# Side-chain variation in a nanobody against a Yersinia RCK domain

The target is the RCK C-terminal domain of the putative transport protein YpAngola_A3793 from Yersinia pestis bv. Antiqua.

Target sequence: AFDSSYGQNRELLQTMNVAVRNPNLHGLSVQDVPLLNSDEVVCSRLKRGDLLMVPMPATVIEIGDYLHLVGQRDALEKVRLVVGE

Starting nanobody, numbered sequentially: EVQLVESGGGVVQPGGSLRLSCAASGFTIDNQFMYWYRQAAGIERELIASIYNNDITWYVKSVKGRFTISRDNSENTMYLQMNSLRAEDTGLYYCAKFKPSSVSSRPLPGKRLKYWGQGTLVTVSS

The predicted pose of the binder on its target:
């Protein structure tokens, strides 16, 4: 009961850039995929071609977008599996 | 014809448990985002849980640790196990999924439409 992961209270945030290759995300907004804006992961930037933007809840995701993700390692890996590569 | 039918709602005392079901027809539930929403009187529907392939799940903070979303692909049914229920959990519970869209075209502004079930009522009262 005291096998606390005190190192996890000091967990380092990591970053990951993931291409949207999952067709199931095409046409969904960021708020429809709450894994992208959770206690564990935030999508801080979205790149579409040459356009770089800060995604809003209503921002619509498209195949070929790149998402800049910030979060804990294990949560980032789960989100990467949903998004694509 | 896509249909979603919720069941398993009822009256339960605080601290109790219920298991909701969402039986799907007209599509297979694998390889889909599936959602549970709830709606209390006078409030907009609230997304409370989602599930994707490989049991990748998300929960809103107010239910995390108490509710568990799951699916059984062989029965084409999604579930919501609700434990440690509280009065604030009272409401109409809906399952939902997005309508298909073409990946070959740029999505238009605005929300993609969802299929919804009719809802199942959960009442938590002493």
């Amino acid at each position: 009961a005291f096998d606390s992961s005190y190192g996890q209270n000091r967990e380092l945030l990591q970053t990951m850039n993931v291409a949207v290759r999952n067709p199931n995300l095409h046409g969904l907004s960021v708020q429809d995929v709450p894994l992208l804006n959770s206690d564990e992961v935030v999508c801080s930037r979205l790149k579409r071609g040459d356009l770089l933007m800060v995604p809003m809840p209503a921002t619509v995701i498209e195949i070929g977008d790149y998402l800049h993700l910030v979060g804990q390692r294990d949560a980032l890996e789960k989100v990467r599996l949903v998004v694509g590569e | 014809e896509v249909q979603l039918v919720e069941s398993g709602g009822g009256v339960v005392q605080p601290g109790g448990s219920l298991r909701l079901s969402c039986a799907a027809s007209g599509f297979t539930i694998d390889n889909q985002f599936m959602y549970w929403y709830r709606q209390a009187a006078g409030i907009e529907r609230e997304l409370i849980a989602s599930i994707y392939n490989n049991d990748i799940t998300w929960y809103v903070k107010s239910v995390k640790g108490r509710f568990t979303i799951s699916r059984d692909n062989s029965e084409n049914t999604m579930y919501l196990q609700m434990n440690s229920l509280r009065a604030e959990d009272t409401g109409l519970y809906y399952c939902a999924k997005f309508k298909p869209s073409s990946v070959s075209s740029r999505p238009l502004p605005g929300k993609r439409l969802k299929y919804w079930g009719q809802g199942t009522l959960v009442t938590v009262s002493s």

All structures and outcomes here are computed predictions, untested by experiment.

## Round 1

The binder receives N31->T in CDR1, D55->G in CDR2 and K111->D in CDR3. N31 hydrogen-bonds to target N24 through both backbone and side chain; the other two make no steady contact.

The mutations leave a stronger predicted binder, which becomes the incumbent. T31 keeps only the backbone bond, while binder N53 bonds to target N22 in place of binder Y52. Positions 55 and 111 remain unengaged, and the contacts do not explain the gain.

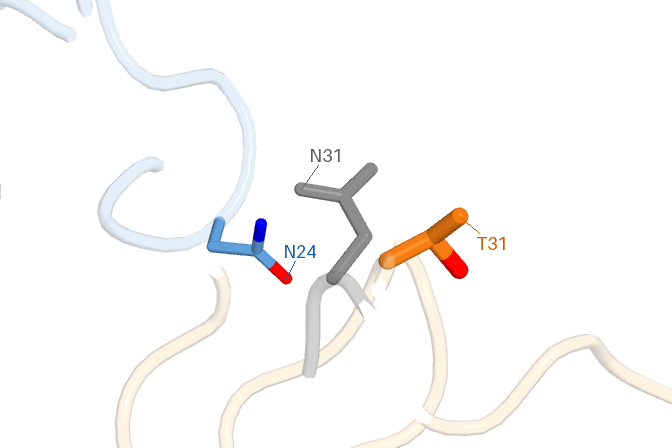
N31->T beside target N24, with the old side chain gray, the new orange and the target blue. In every panel, a dashed line is a polar contact in that particular model; the text goes by what most predictions agree on, which may be fewer bonds.

## Round 2

T57->L alters a CDR2 residue grazing target L35, and R112->H a CDR3 residue lying against target G27, L28 and V60.

In this variant, the modelled interaction is disfavoured. L57 remains peripheral, while H112 turns to bond with target D32. Histidine probably lacks the reach to cover arginine's patch.

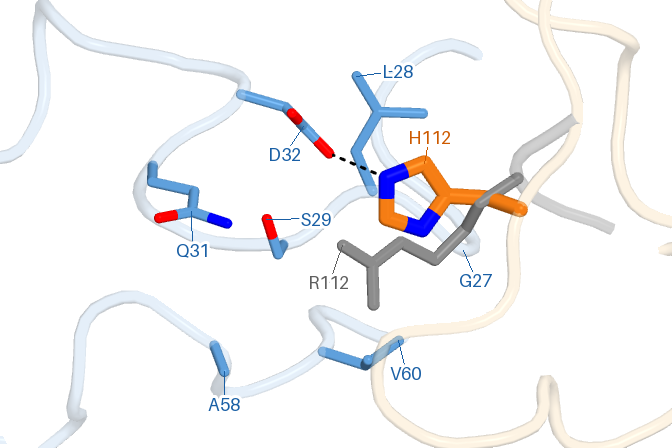
R112->H among target G27, L28, D32 and V60.

## Round 3

CDR3 takes V103->Y, S105->T and R112->N. V103 rests on target P23, H26 and I63, and the S105 backbone bonds to target H26.

Predicted affinity falls below the incumbent's. Y103 keeps valine's partners, but T105 loses its bond. N112 bonds to target G27 and D32 yet, like histidine, misses target V60, suggesting that new hydrogen bonds may not compensate for a shorter side chain.

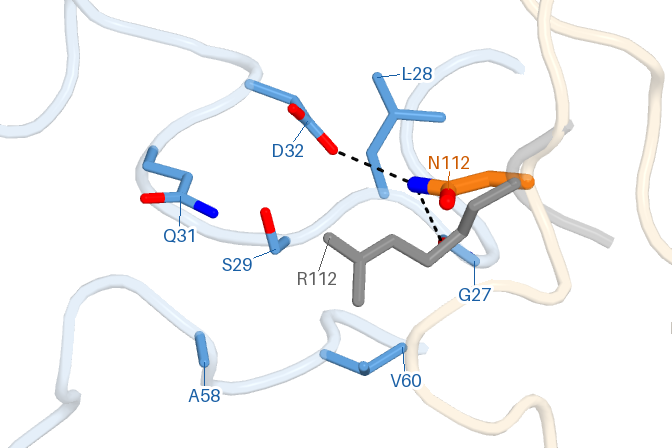
R112->N among target G27, L28, D32 and V60.

## Round 4

T31->S trims the residue whose backbone bonds to target N24, and S104->G a CDR3 residue with no steady partner.

Following both, the modelled complex is about equally stable, and the incumbent stays. S31 keeps the bond, which presumably needs no help from threonine's methyl group.

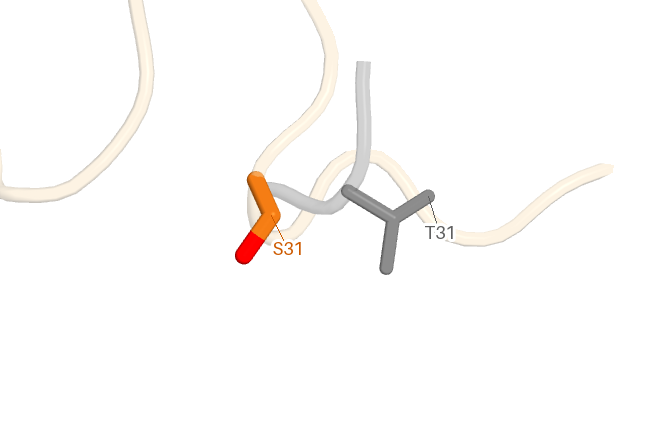
T31->S, with no target residue near enough to draw.

## Round 5

N54->L in CDR2 joins F98->T and V103->I in CDR3. N54 grazes target L81 and V82, F98 contacts target L28 and D32, and V103 meets target P23, H26 and I63.

The combination hardly moves predicted binding and is set aside. L54 settles against target L81, T98 retains only target L28, and I103 keeps all three partners. The ring at 98 appears dispensable.

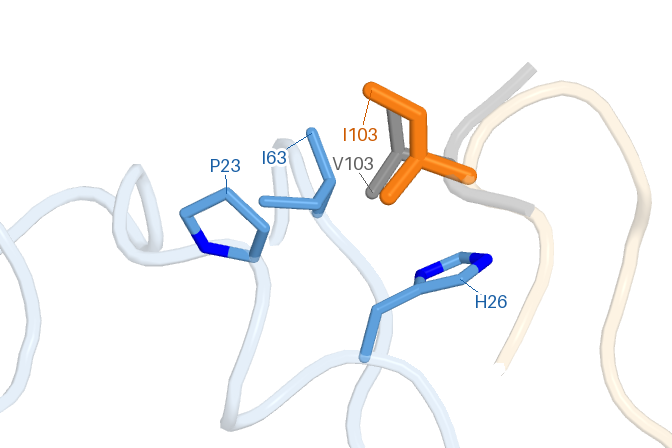
V103->I against target P23, H26 and I63.

## Round 6

T31->S returns with Q32->N, S102->N and V103->P. In CDR1, Q32 skims target N24; in CDR3, S102 makes a backbone bond to target H26, which V103 also touches.

These mutations leave a comparable predicted binder and are not kept. S31 and N32 behave as their predecessors did, but N102 disengages and P103 only brushes target H26. A new bond from binder S101 to that histidine's backbone may compensate.

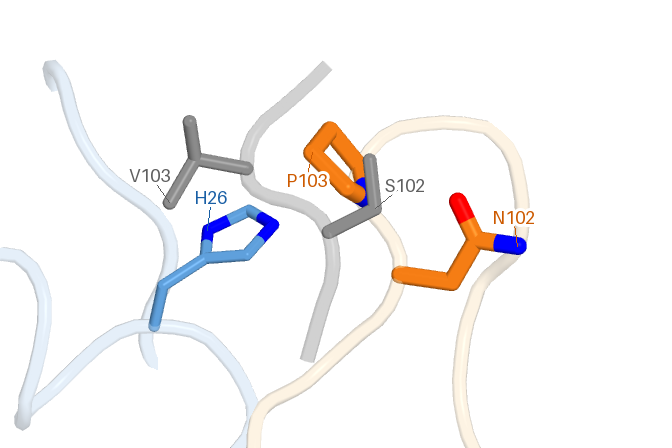
V103->P and S102->N near target H26, with the old binder superimposed on the new pose.

## Round 7

CDR2 takes N53->Q, N54->M and W58->L. N53 bonds to target N22, N54 is peripheral, and W58 covers target P34 and L35.

The computed interaction is essentially unaffected, so the incumbent stands. Q53 preserves the bond, M54 grazes target L81, and L58 keeps both of tryptophan's partners. A smaller hydrophobic group seems sufficient on this nonpolar patch.

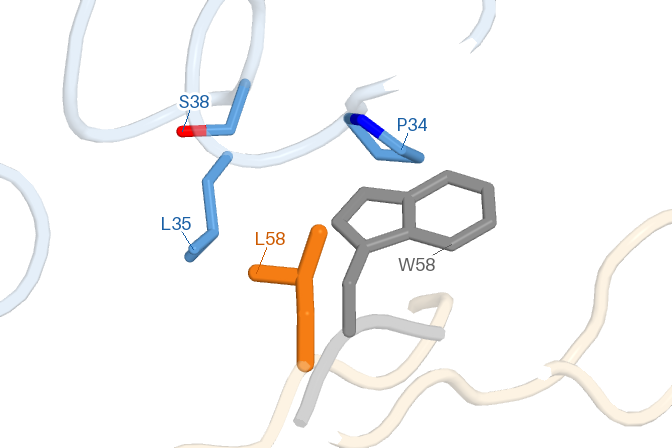
W58->L beside target P34, L35 and S38.

## Round 8

Y52->M and N53->H in CDR2 accompany S102->L. Y52 lies against target V33, L35 and V82, while N53 and S102 bond to target N22 and H26 respectively.

Predicted affinity roughly matches that of the incumbent, which remains. M52 still contacts target L35 and V82, but H53 and L102 forfeit their bonds. New bonds from binder S101 and V103 to target H26 may offset this.

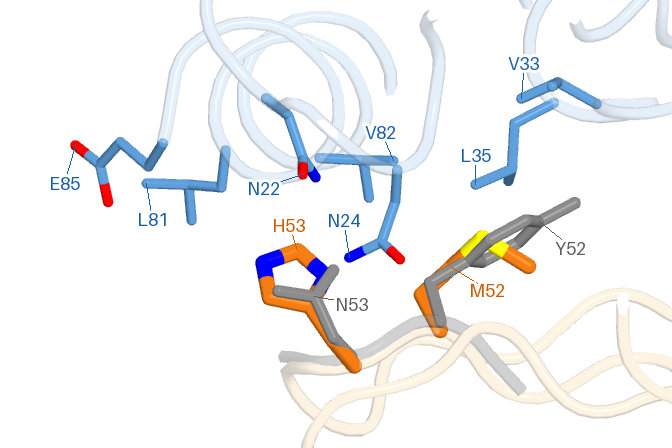
Y52->M and N53->H near target N22, V33, L35 and V82.

## Round 9

CDR3 takes S105->R and L113->K. S105 bonds through its backbone to target H26; L113 has no lasting contact.

Following the pair, predicted stability is about the same, and neither is adopted. R105 keeps the bond and K113 stays unengaged, so neither added charge appears to find a partner.

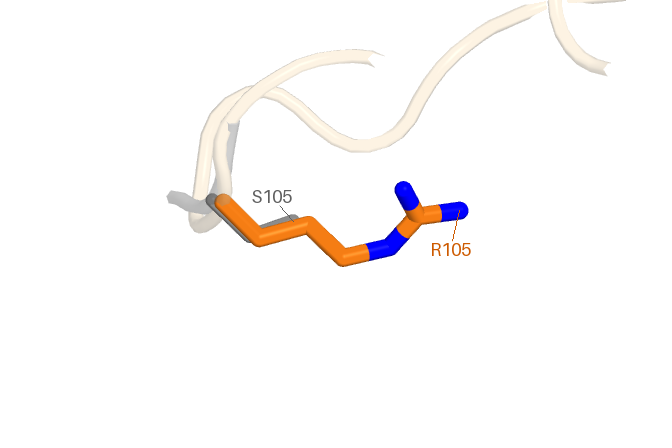
S105->R, with no target residue near enough to draw.

## Round 10

N54->F replaces the amide skirting target L81 and V82, and S102->N the serine bonded to target H26.

Together they improve predicted binding and give a new incumbent. F54 rests on target L81, and N102 merely brushes target H26. Binder N53 and S101 gain bonds to those two residues' backbones, respectively. These contacts may act together, but each has appeared in neutral variants, so the cause is uncertain.

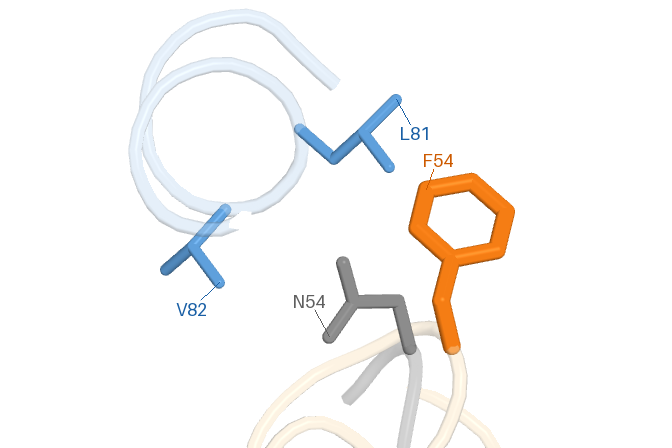
N54->F beside target L81 and V82.

## Round 11

The mutations are Q32->N, F54->G, W58->F and N102->S. F54 contacts target L81, and W58 target P34 and L35; Q32 and N102 touch only lightly.

They leave a similarly good predicted binder, without displacing the incumbent. N32 stays marginal, G54 loses contact, F58 keeps only target P34, and S102 regains its bond to target H26. The ring at 54 thus seems inessential.

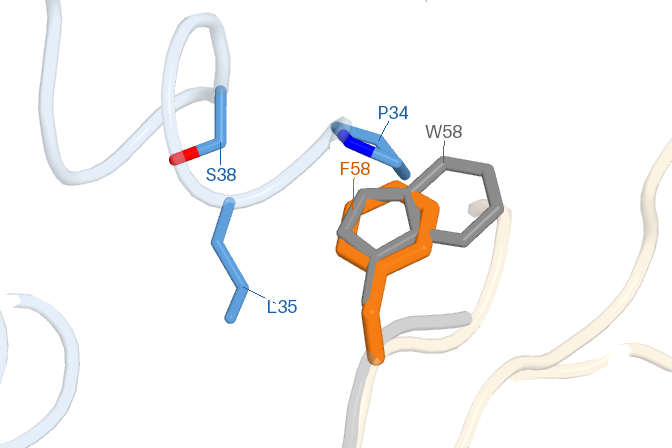
W58->F beside target P34, L35 and S38.

## Round 12

CDR3 takes F98->R and P107->Y. F98 meets target L28 and D32, while P107 nestles among target H26, G27, V60 and E62.

Under this variant, the predicted interaction is disfavoured. The binder shifts position, R98 bonds to the backbones of target N24 and H26, and Y107 finds no steady contact. Tyrosine probably cannot fit proline's compact seat, although R98 may share responsibility.

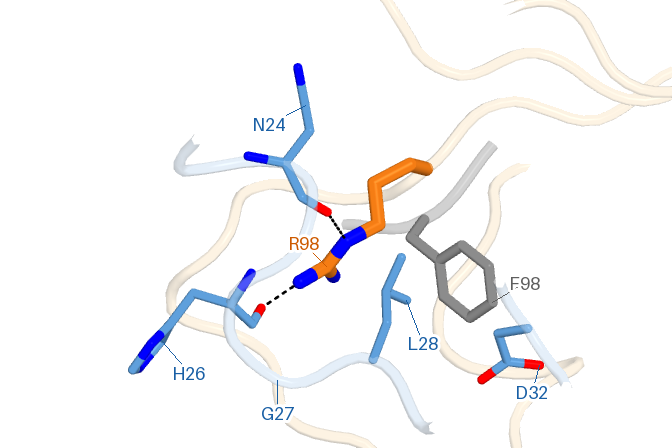
F98->R among target N24, H26, L28 and D32.

## Round 13

Q32->N and F54->G recur with G55->D and S101->A. G55 lacks a steady partner, while S101 in CDR3 touches target H26 and bonds to its backbone.

Computed affinity is about level, and the incumbent holds. N32 remains marginal, G54 and D55 are unengaged, and A101 touches target H26 without bonding. The serine hydroxyl appears optional.

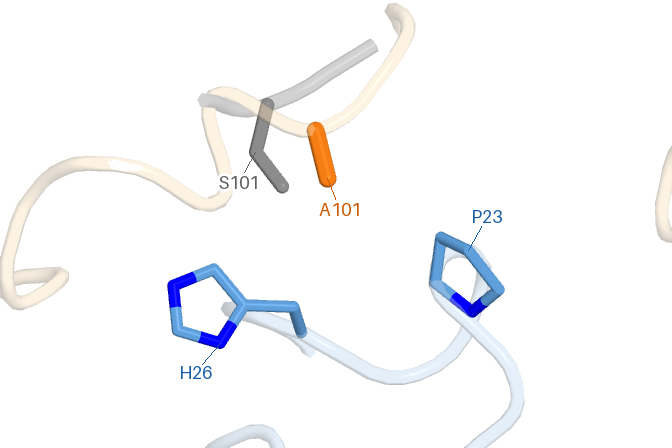
S101->A beside target P23 and H26.

## Round 14

Q32->N, F98->P, S101->A and S105->R come together. Q32 skims target N24, F98 contacts target L28 and D32, and both serines bond to target H26.

Following these, the modelled complex is slightly more stable, and the variant becomes the incumbent. N32 and A101 touch lightly, P98 retains target L28, and R105 keeps the backbone bond. Binder K114 gains a salt bridge to target D32, and binder N102 a backbone bond to target H26. A subtly reshaped loop may be responsible, but no mutation can be singled out.

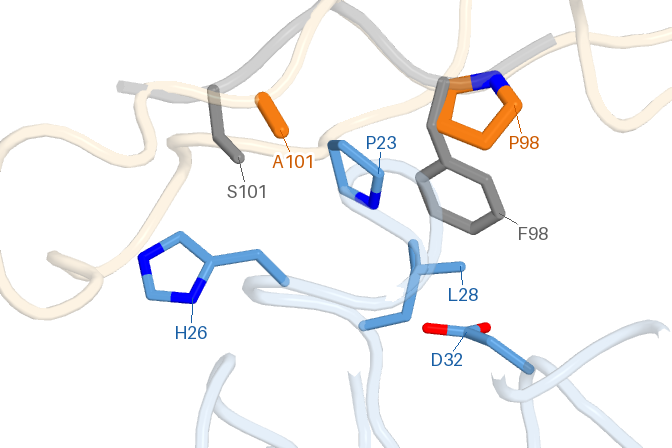
F98->P and S101->A near target P23, H26, L28 and D32.

## Round 15

R105->E and G110->E add acids to CDR3. The R105 backbone bonds to target H26; G110 has no steady partner.

The pair slightly impairs predicted binding and is dropped. E105 keeps the bond and E110 stays unengaged, but binder R112 loses its bonds to target N24 and H26 and its contact with target G27. The acids may draw that arginine away.

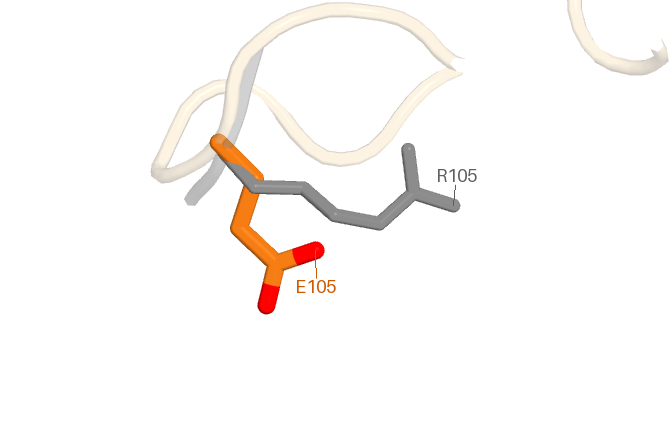
R105->E, with no target residue near enough to draw.

## What the target asks of a binder

The round 14 variant ranks highest and is predicted to bind far better than the start. It carries N31->T, Q32->N, N54->F, D55->G, F98->P, S101->A, S102->N, S105->R and K111->D.

Final sequence: EVQLVESGGGVVQPGGSLRLSCAASGFTIDTNFMYWYRQAAGIERELIASIYNFGITWYVKSVKGRFTISRDNSENTMYLQMNSLRAEDTGLYYCAKPKPANVSRRPLPGDRLKYWGQGTLVTVSS

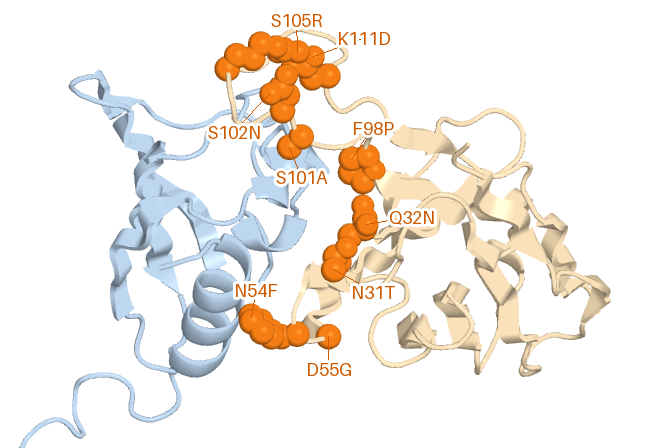
The final complex, with the target pale blue, the binder pale orange and side chains differing from the start as orange spheres.

The predictions favour hydrophobic cover over target L25, L28, P34, L35, L81 and V82, supplied chiefly by binder F33, L47, Y52, I56 and W58. Methionine at 52 and leucine or phenylalanine at 58 appear tolerable, and positions 54 and 98 need no aromatic ring.

Around this core, the favoured design offers backbone hydrogen bonds from position 31 to target N24, and from 102 and 105 to target H26. Binder K61, K64, R106 and K114 pair with target D39, E40, E62 and D32 respectively.

In CDR3, the predictions favour a compact proline at 107 and a long arginine at 112. They argue against bulk at 107, shorter side chains at 112 and, more mildly, acids at 105 and 110, although each warning rests on mutations made in combination.